Reshaping a minibinder for a bacterial SDR oxidoreductase

The surface this binder covers combines an exposed strand, the loops at either end of it and the faces of neighboring helices. It belongs to a bacterial SDR family oxidoreductase, shown here as what may be a single domain. Every structure and outcome below is a computer prediction, untested by experiment.

Target sequence: MGPISVLINNAGVVLNKNIQQTSLEDFETVLRINTTGPFLGIEAVLPSMLQHRKGSIINISSIAGLVGFTNCIAYVASKYALRGMTKTAALELAKEGIRVNSIHPGVIKTPMIMGNDIADQVDQISAGIPMGRIGEPIEVAQLALYLASDESSYCTGSEFTADGGLTAQ

Starting binder, 84 residues: MTLEFPPIKHKNTLINFGTDADPPPAIATDEDGNPVIATINSKGELEIIDTDEDPEPYVSPDGKHVLEILEDGSARLTIRDKDE

Predicted structure:
Amino acid sequence: MGPISVLINNAGVVLNKNIQQTSLEDFETVLRINTTGPFLGIEAVLPSMLQHRKGSIINISSIAGLVGFTNCIAYVASKYALRGMTKTAALELAKEGIRVNSIHPGVIKTPMIMGNDIADQVDQISAGIPMGRIGEPIEVAQLALYLASDESSYCTGSEFTADGGLTAQ
Amino acid sequence: MTLEFPPIKHKNTLINFGTDADPPPAIATDEDGNPVIATINSKGELEIIDTDEDPEPYVSPDGKHVLEILEDGSARLTIRDKDE
């Protein structure tokens, strides 16, 4: 195994509960997975990246790290925190040749979204997206690959949105 | 719950899923972009899970997280509820 030069933090558990329904345990679990997990990933790669003075850390956040949504207070909090960690890590590591950026996906097709009445829900969701469709996992992965490569050499501390225009409105 | 992740063929890459397993599973790629299962321990150290031939699914010590690498290089993460 060669030295790790790219980290992709791809944590994302969502909890659909309003504030009153969200227990302390619910809140802490979401933050532990979506925020603390990526922090541990960063600690895992730093020795190698610092030694080689090269690295790219990509934090998969969400549009929920940029704007609020009802019924997901823990999720929103965790994705905002990840955006904050991205900026601080980028500033501290810039002179070490390590870049740190966040990706903010919108609505992305997943196997779990393929339920029995999925066609109506997808149509409704798609109608609200300027591009008129939900995204594919590969479309987020391609952005992550760009940020992993030297083609993004001047990008650090930045948010990269892939949401079909949803949050530009 | 079961999550699937598309293949990442970029070399020398760590993909961290940030689960609450101890240790949490991850996927690392070698210098050729070939995926292997790994963990990140509580000291922040990367540990590669050695597989003999075709990778067997990784099961966390508490049995609640199962990570497997599929034939196309994608990953499947299964997370079981705590109500068991």

The binder's second strand pairs with the target backbone from Ser5 to Asn10. Each candidate is made from, and compared with, the best design so far, called the reference.

Q: What does p.Asn12Gly do in the binder's second strand?

A: It brings a predicted gain and becomes the reference. Glycine gives up asparagine's contact with target Pro3 but keeps the backbone hydrogen bonds to target Ser5 and Val6. Some contacts fade elsewhere, while binder Phe5 gains target Ile8 and Ala141. Glycine's flexibility may let the binder settle differently.

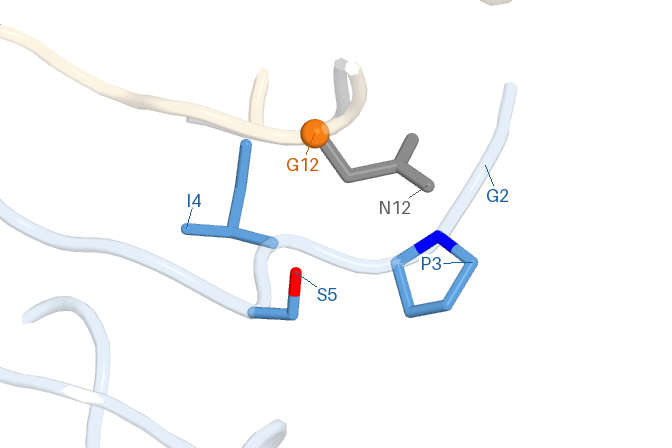
Binder p.Asn12Gly near target Pro3 and Ser5, with the old side chain gray, the new one orange and target residues blue. Dashes in these pictures mark polar contacts in a single prediction; only those that persist from model to model count as bonds in the text.

Q: How does p.Gly18Ser fare in the following loop?

A: It ranks worse. Glycine only grazes the target, whereas serine hydrogen-bonds to the backbone of target Ile33 and rests against target Gly37. However, binder Phe5 loses target Ala141 and binder Leu14 loses target Ile4, so accommodating serine may cost packing elsewhere.

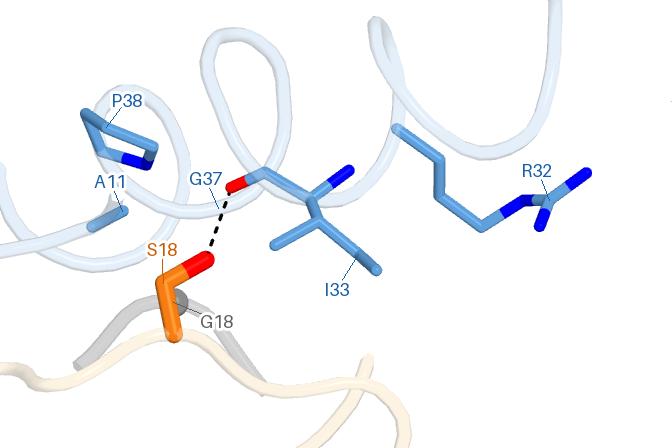
Binder p.Gly18Ser beside target Ile33 and Gly37.

Q: Does reversing a loop charge with p.Lys43Glu matter?

A: Predicted affinity holds level, and the reference stays. Neither side chain makes a lasting contact with the target, which probably explains the indifference to charge.

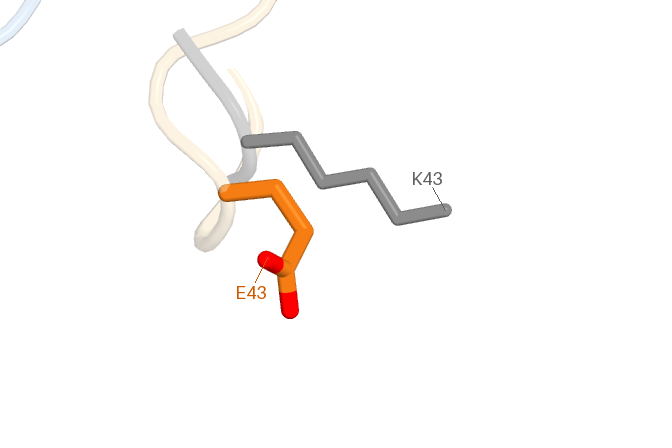
Binder p.Lys43Glu, with no target residue close enough to draw.

Q: What about p.Leu3Ile in the first strand?

A: It ranks about the same and is not kept. Leucine brushes target Asn10 and Gly12, and isoleucine only Asn10. These similar nonpolar side chains seem interchangeable at so light a contact.

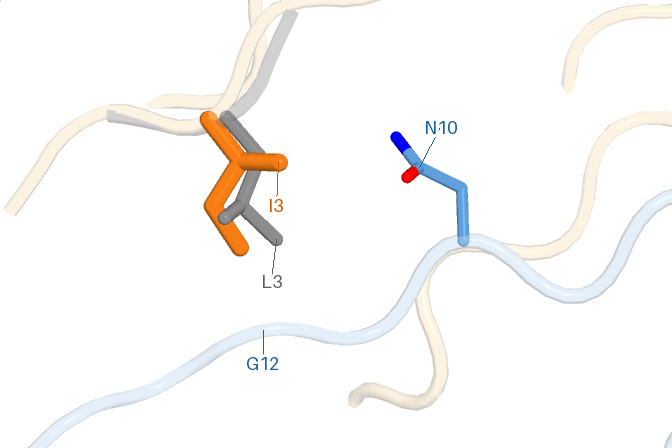
Binder p.Leu3Ile near target Asn10 and Gly12.

Q: And an aromatic ring there, p.Leu3Tyr?

A: This candidate is predicted to bind worse. Tyrosine only skims target Gly12. Despite new contacts elsewhere, binder Met1, Pro6 and His10 lose target Val13, Pro137 and Leu145, respectively. The bulkier ring may unsettle the binder's opening stretch.

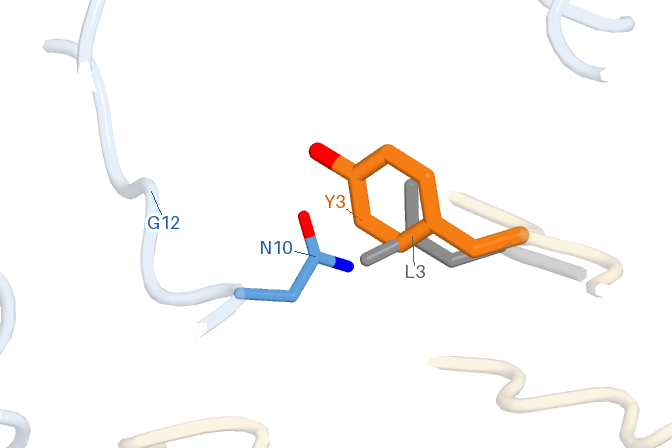
Binder p.Leu3Tyr near target Asn10 and Gly12, with the old binder laid onto the new pose.

Q: What follows from p.Phe5Glu, further along that strand?

A: A large predicted loss. Phenylalanine nestles among target Ile8, Asn10, Ile60 and Ala141, while glutamate offers just a hydrogen bond to Asn10. Binder Pro6 and Ile8 also lose target Pro137 and Leu145. A charged group is probably a poor replacement for a ring on this mostly hydrophobic patch.

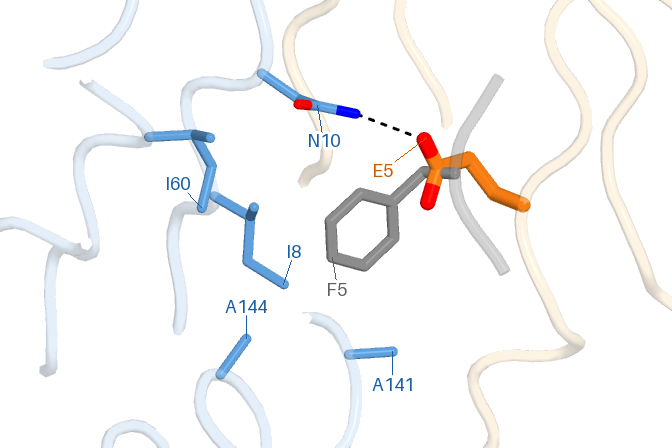
Binder p.Phe5Glu among target Ile8, Asn10, Ile60 and Ala141.

Q: How does p.Thr29Val do in the third strand?

A: Predicted affinity rises, and the mutation joins p.Asn12Gly in the reference. Threonine has no persistent target contact, and valine merely brushes target Met1, too little to explain the result. Replacing a hydroxyl with a methyl group might help the binder's own packing.

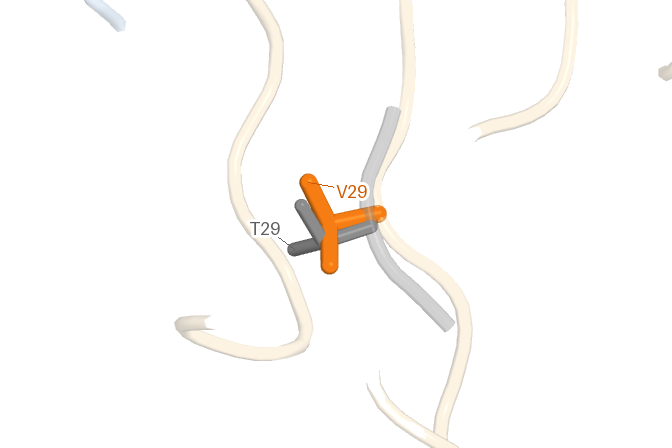
Binder p.Thr29Val, with no target residue near enough to show.

Q: Back in the second strand, what does p.Gly12Ile do?

A: It ranks far worse. Glycine hydrogen-bonds through its backbone to target Ser5 and Val6, but with isoleucine the complex cannot be modelled reliably. There are therefore no trustworthy new contacts to interpret.

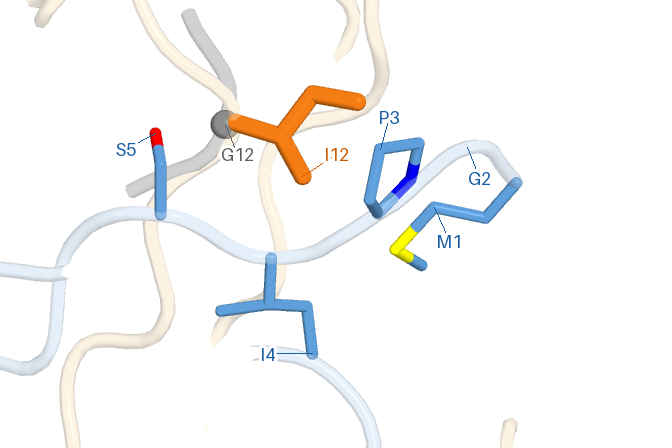
Binder p.Gly12Ile near target Met1 through Ser5.

Q: What about the smaller p.Gly12Ala?

A: Predicted affinity falls sharply. The backbone bonds to target Ser5 and Val6 survive, yet binder Phe5 loses target Ile8 and Ala141, and binder Pro6 also loses Ala141. A change in local backbone shape may be reaching that hydrophobic patch.

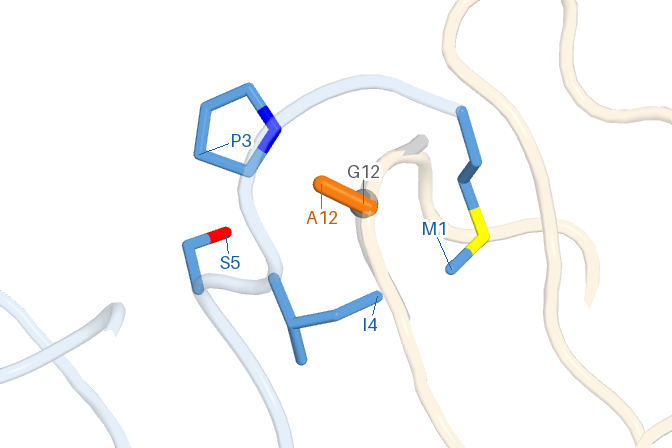
Binder p.Gly12Ala near target Pro3, Ile4 and Ser5.

Q: What does p.Leu3Ile do now that the binder carries Val29?

A: Again there is no clear predicted change, and leucine stays. In this reference leucine sits against target Gly12, while isoleucine lightly touches target Asn10 and Gly12. The looser fit appears to cost little.

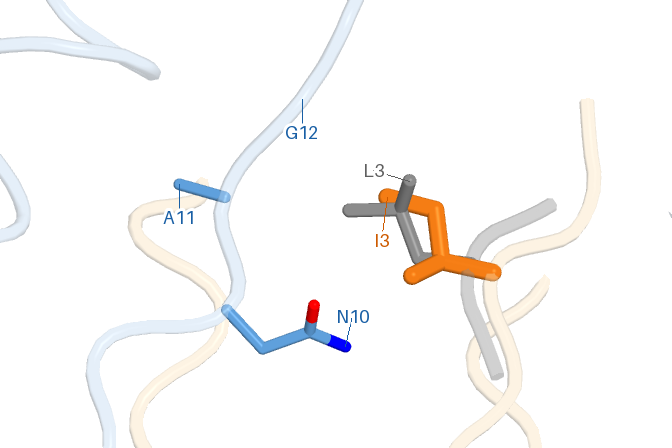
Binder p.Leu3Ile beside target Asn10, Ala11 and Gly12.

Q: And p.Leu3Pro at the same position?

A: The result is a predicted loss. Leucine's contact with target Gly12 disappears, and proline finds no stable substitute. Proline also restricts the backbone and lacks an amide hydrogen, which may disturb the strand.

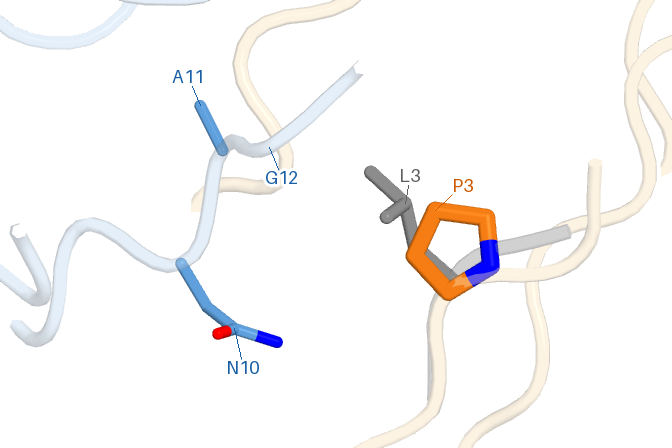
Binder p.Leu3Pro near target Asn10, Ala11 and Gly12.

Q: What does a larger side chain in the third strand, p.Ala28Ile, change?

A: The ranking hardly moves, so alanine remains. A faint contact with target Met1 is traded for a faint one with target Ile4. The extra bulk apparently finds little to grip.

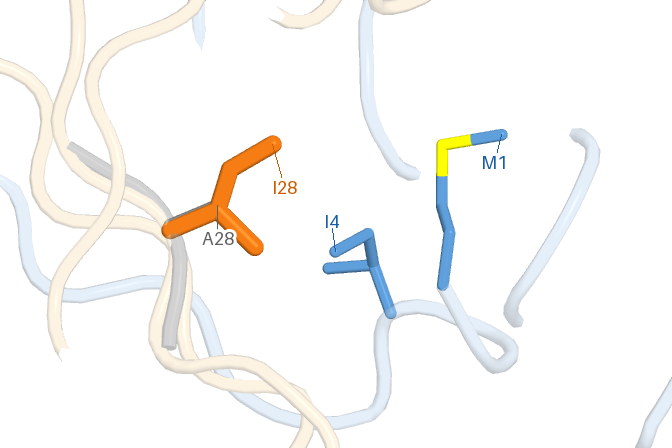
Binder p.Ala28Ile near target Met1 and Ile4.

Q: How does p.Gly12Val compare with the reference?

A: It is predicted to bind far worse. As with isoleucine, no dependable pose emerges, so the pairing with target Ser5 and Val6 cannot be assessed. Both residues branch next to the backbone, limiting the shapes it can take.

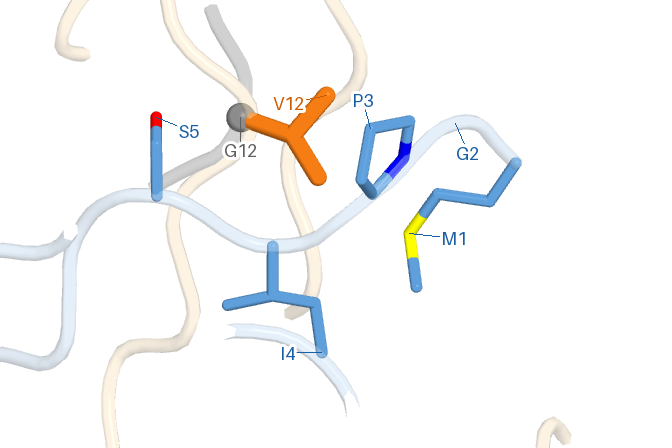
Binder p.Gly12Val alongside target Met1 through Ser5.

Q: What happens when p.Gly12Asn restores the starting residue?

A: It ranks roughly level, and glycine is retained. Asparagine keeps the backbone bonds to target Ser5 and Val6, lies against target Gly2 and Pro3, and hydrogen-bonds to the Gly2 backbone. Glycine's earlier advantage thus looks uncertain or dependent on context. Size alone cannot explain this position, since asparagine is larger than alanine. Perhaps it needs a backbone conformation that glycine and asparagine adopt more readily than alanine, valine or isoleucine.

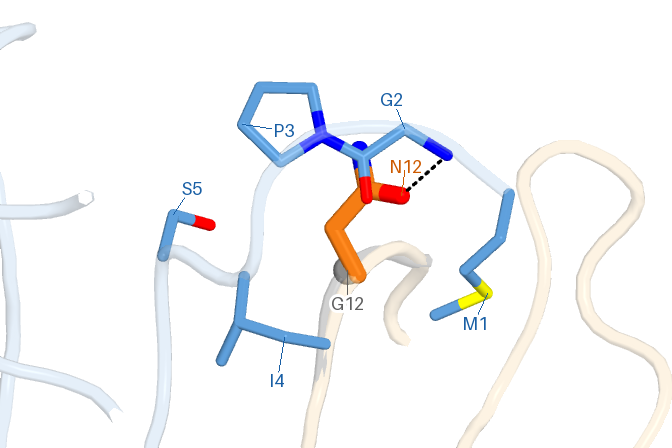
Binder p.Gly12Asn near target Gly2, Pro3 and Ser5.

Q: What does p.Ile40Tyr do in the fourth strand?

A: It ranks better and is carried forward. Isoleucine rests on target Ala44, and tyrosine covers both that residue and target Gly41. Binder Gly44 gains a backbone hydrogen bond to target Ala44, and binder His10 reaches target Ala148. These small target residues plausibly leave room for a flat ring against the helix.

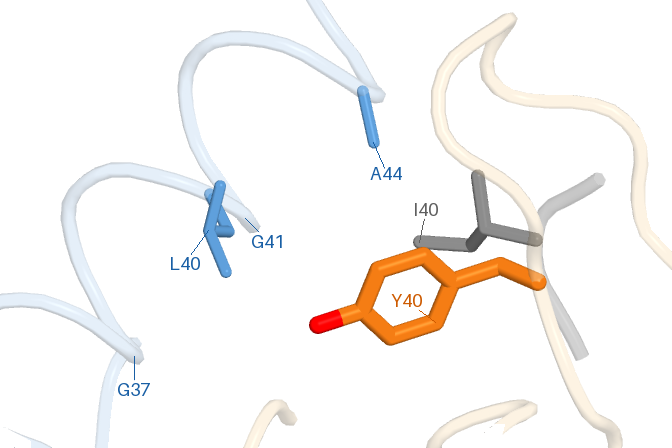
Binder p.Ile40Tyr near target Gly41 and Ala44.

The best design overall is p.Asn12Gly+p.Thr29Val+p.Ile40Tyr. It ranks far better than the start, and its interface is predicted with confidence.

Final binder: MTLEFPPIKHKGTLINFGTDADPPPAIAVDEDGNPVIATYNSKGELEIIDTDEDPEPYVSPDGKHVLEILEDGSARLTIRDKDE

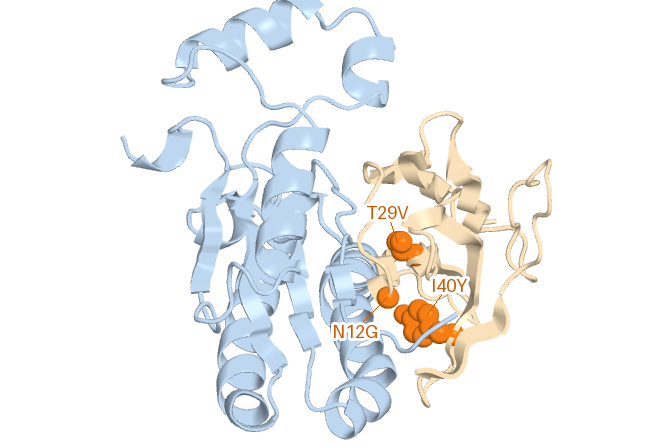
The final complex, with the target pale blue, the binder pale orange and side chains that differ from the start as orange spheres.

So what does this target want? The predictions favor a strand paired along target Ser5 to Asn10, held by backbone hydrogen bonds from binder positions 12, 14 and 16. Position 12 suits glycine or asparagine, while alanine, valine and isoleucine bring large predicted losses. Beside that strand, the models favor hydrophobic cover: binder Phe5 against target Ile8, Ile60 and Ala141, with binder Pro6 and Ile8 extending it to target Pro137 and Leu145. Glutamate at position 5 is one to avoid.

Elsewhere on the binder, the predictions prefer tyrosine at 40, over target Gly41 and Ala44, and valine at 29, for reasons the contacts leave unclear. They favor leucine or isoleucine at 3 over tyrosine or proline, and glycine at 18 over serine, while the changes tried at 28 and 43 make little difference. In these models, a new hydrogen bond is a poor trade when the hydrophobic packing around binder Phe5 loosens with it.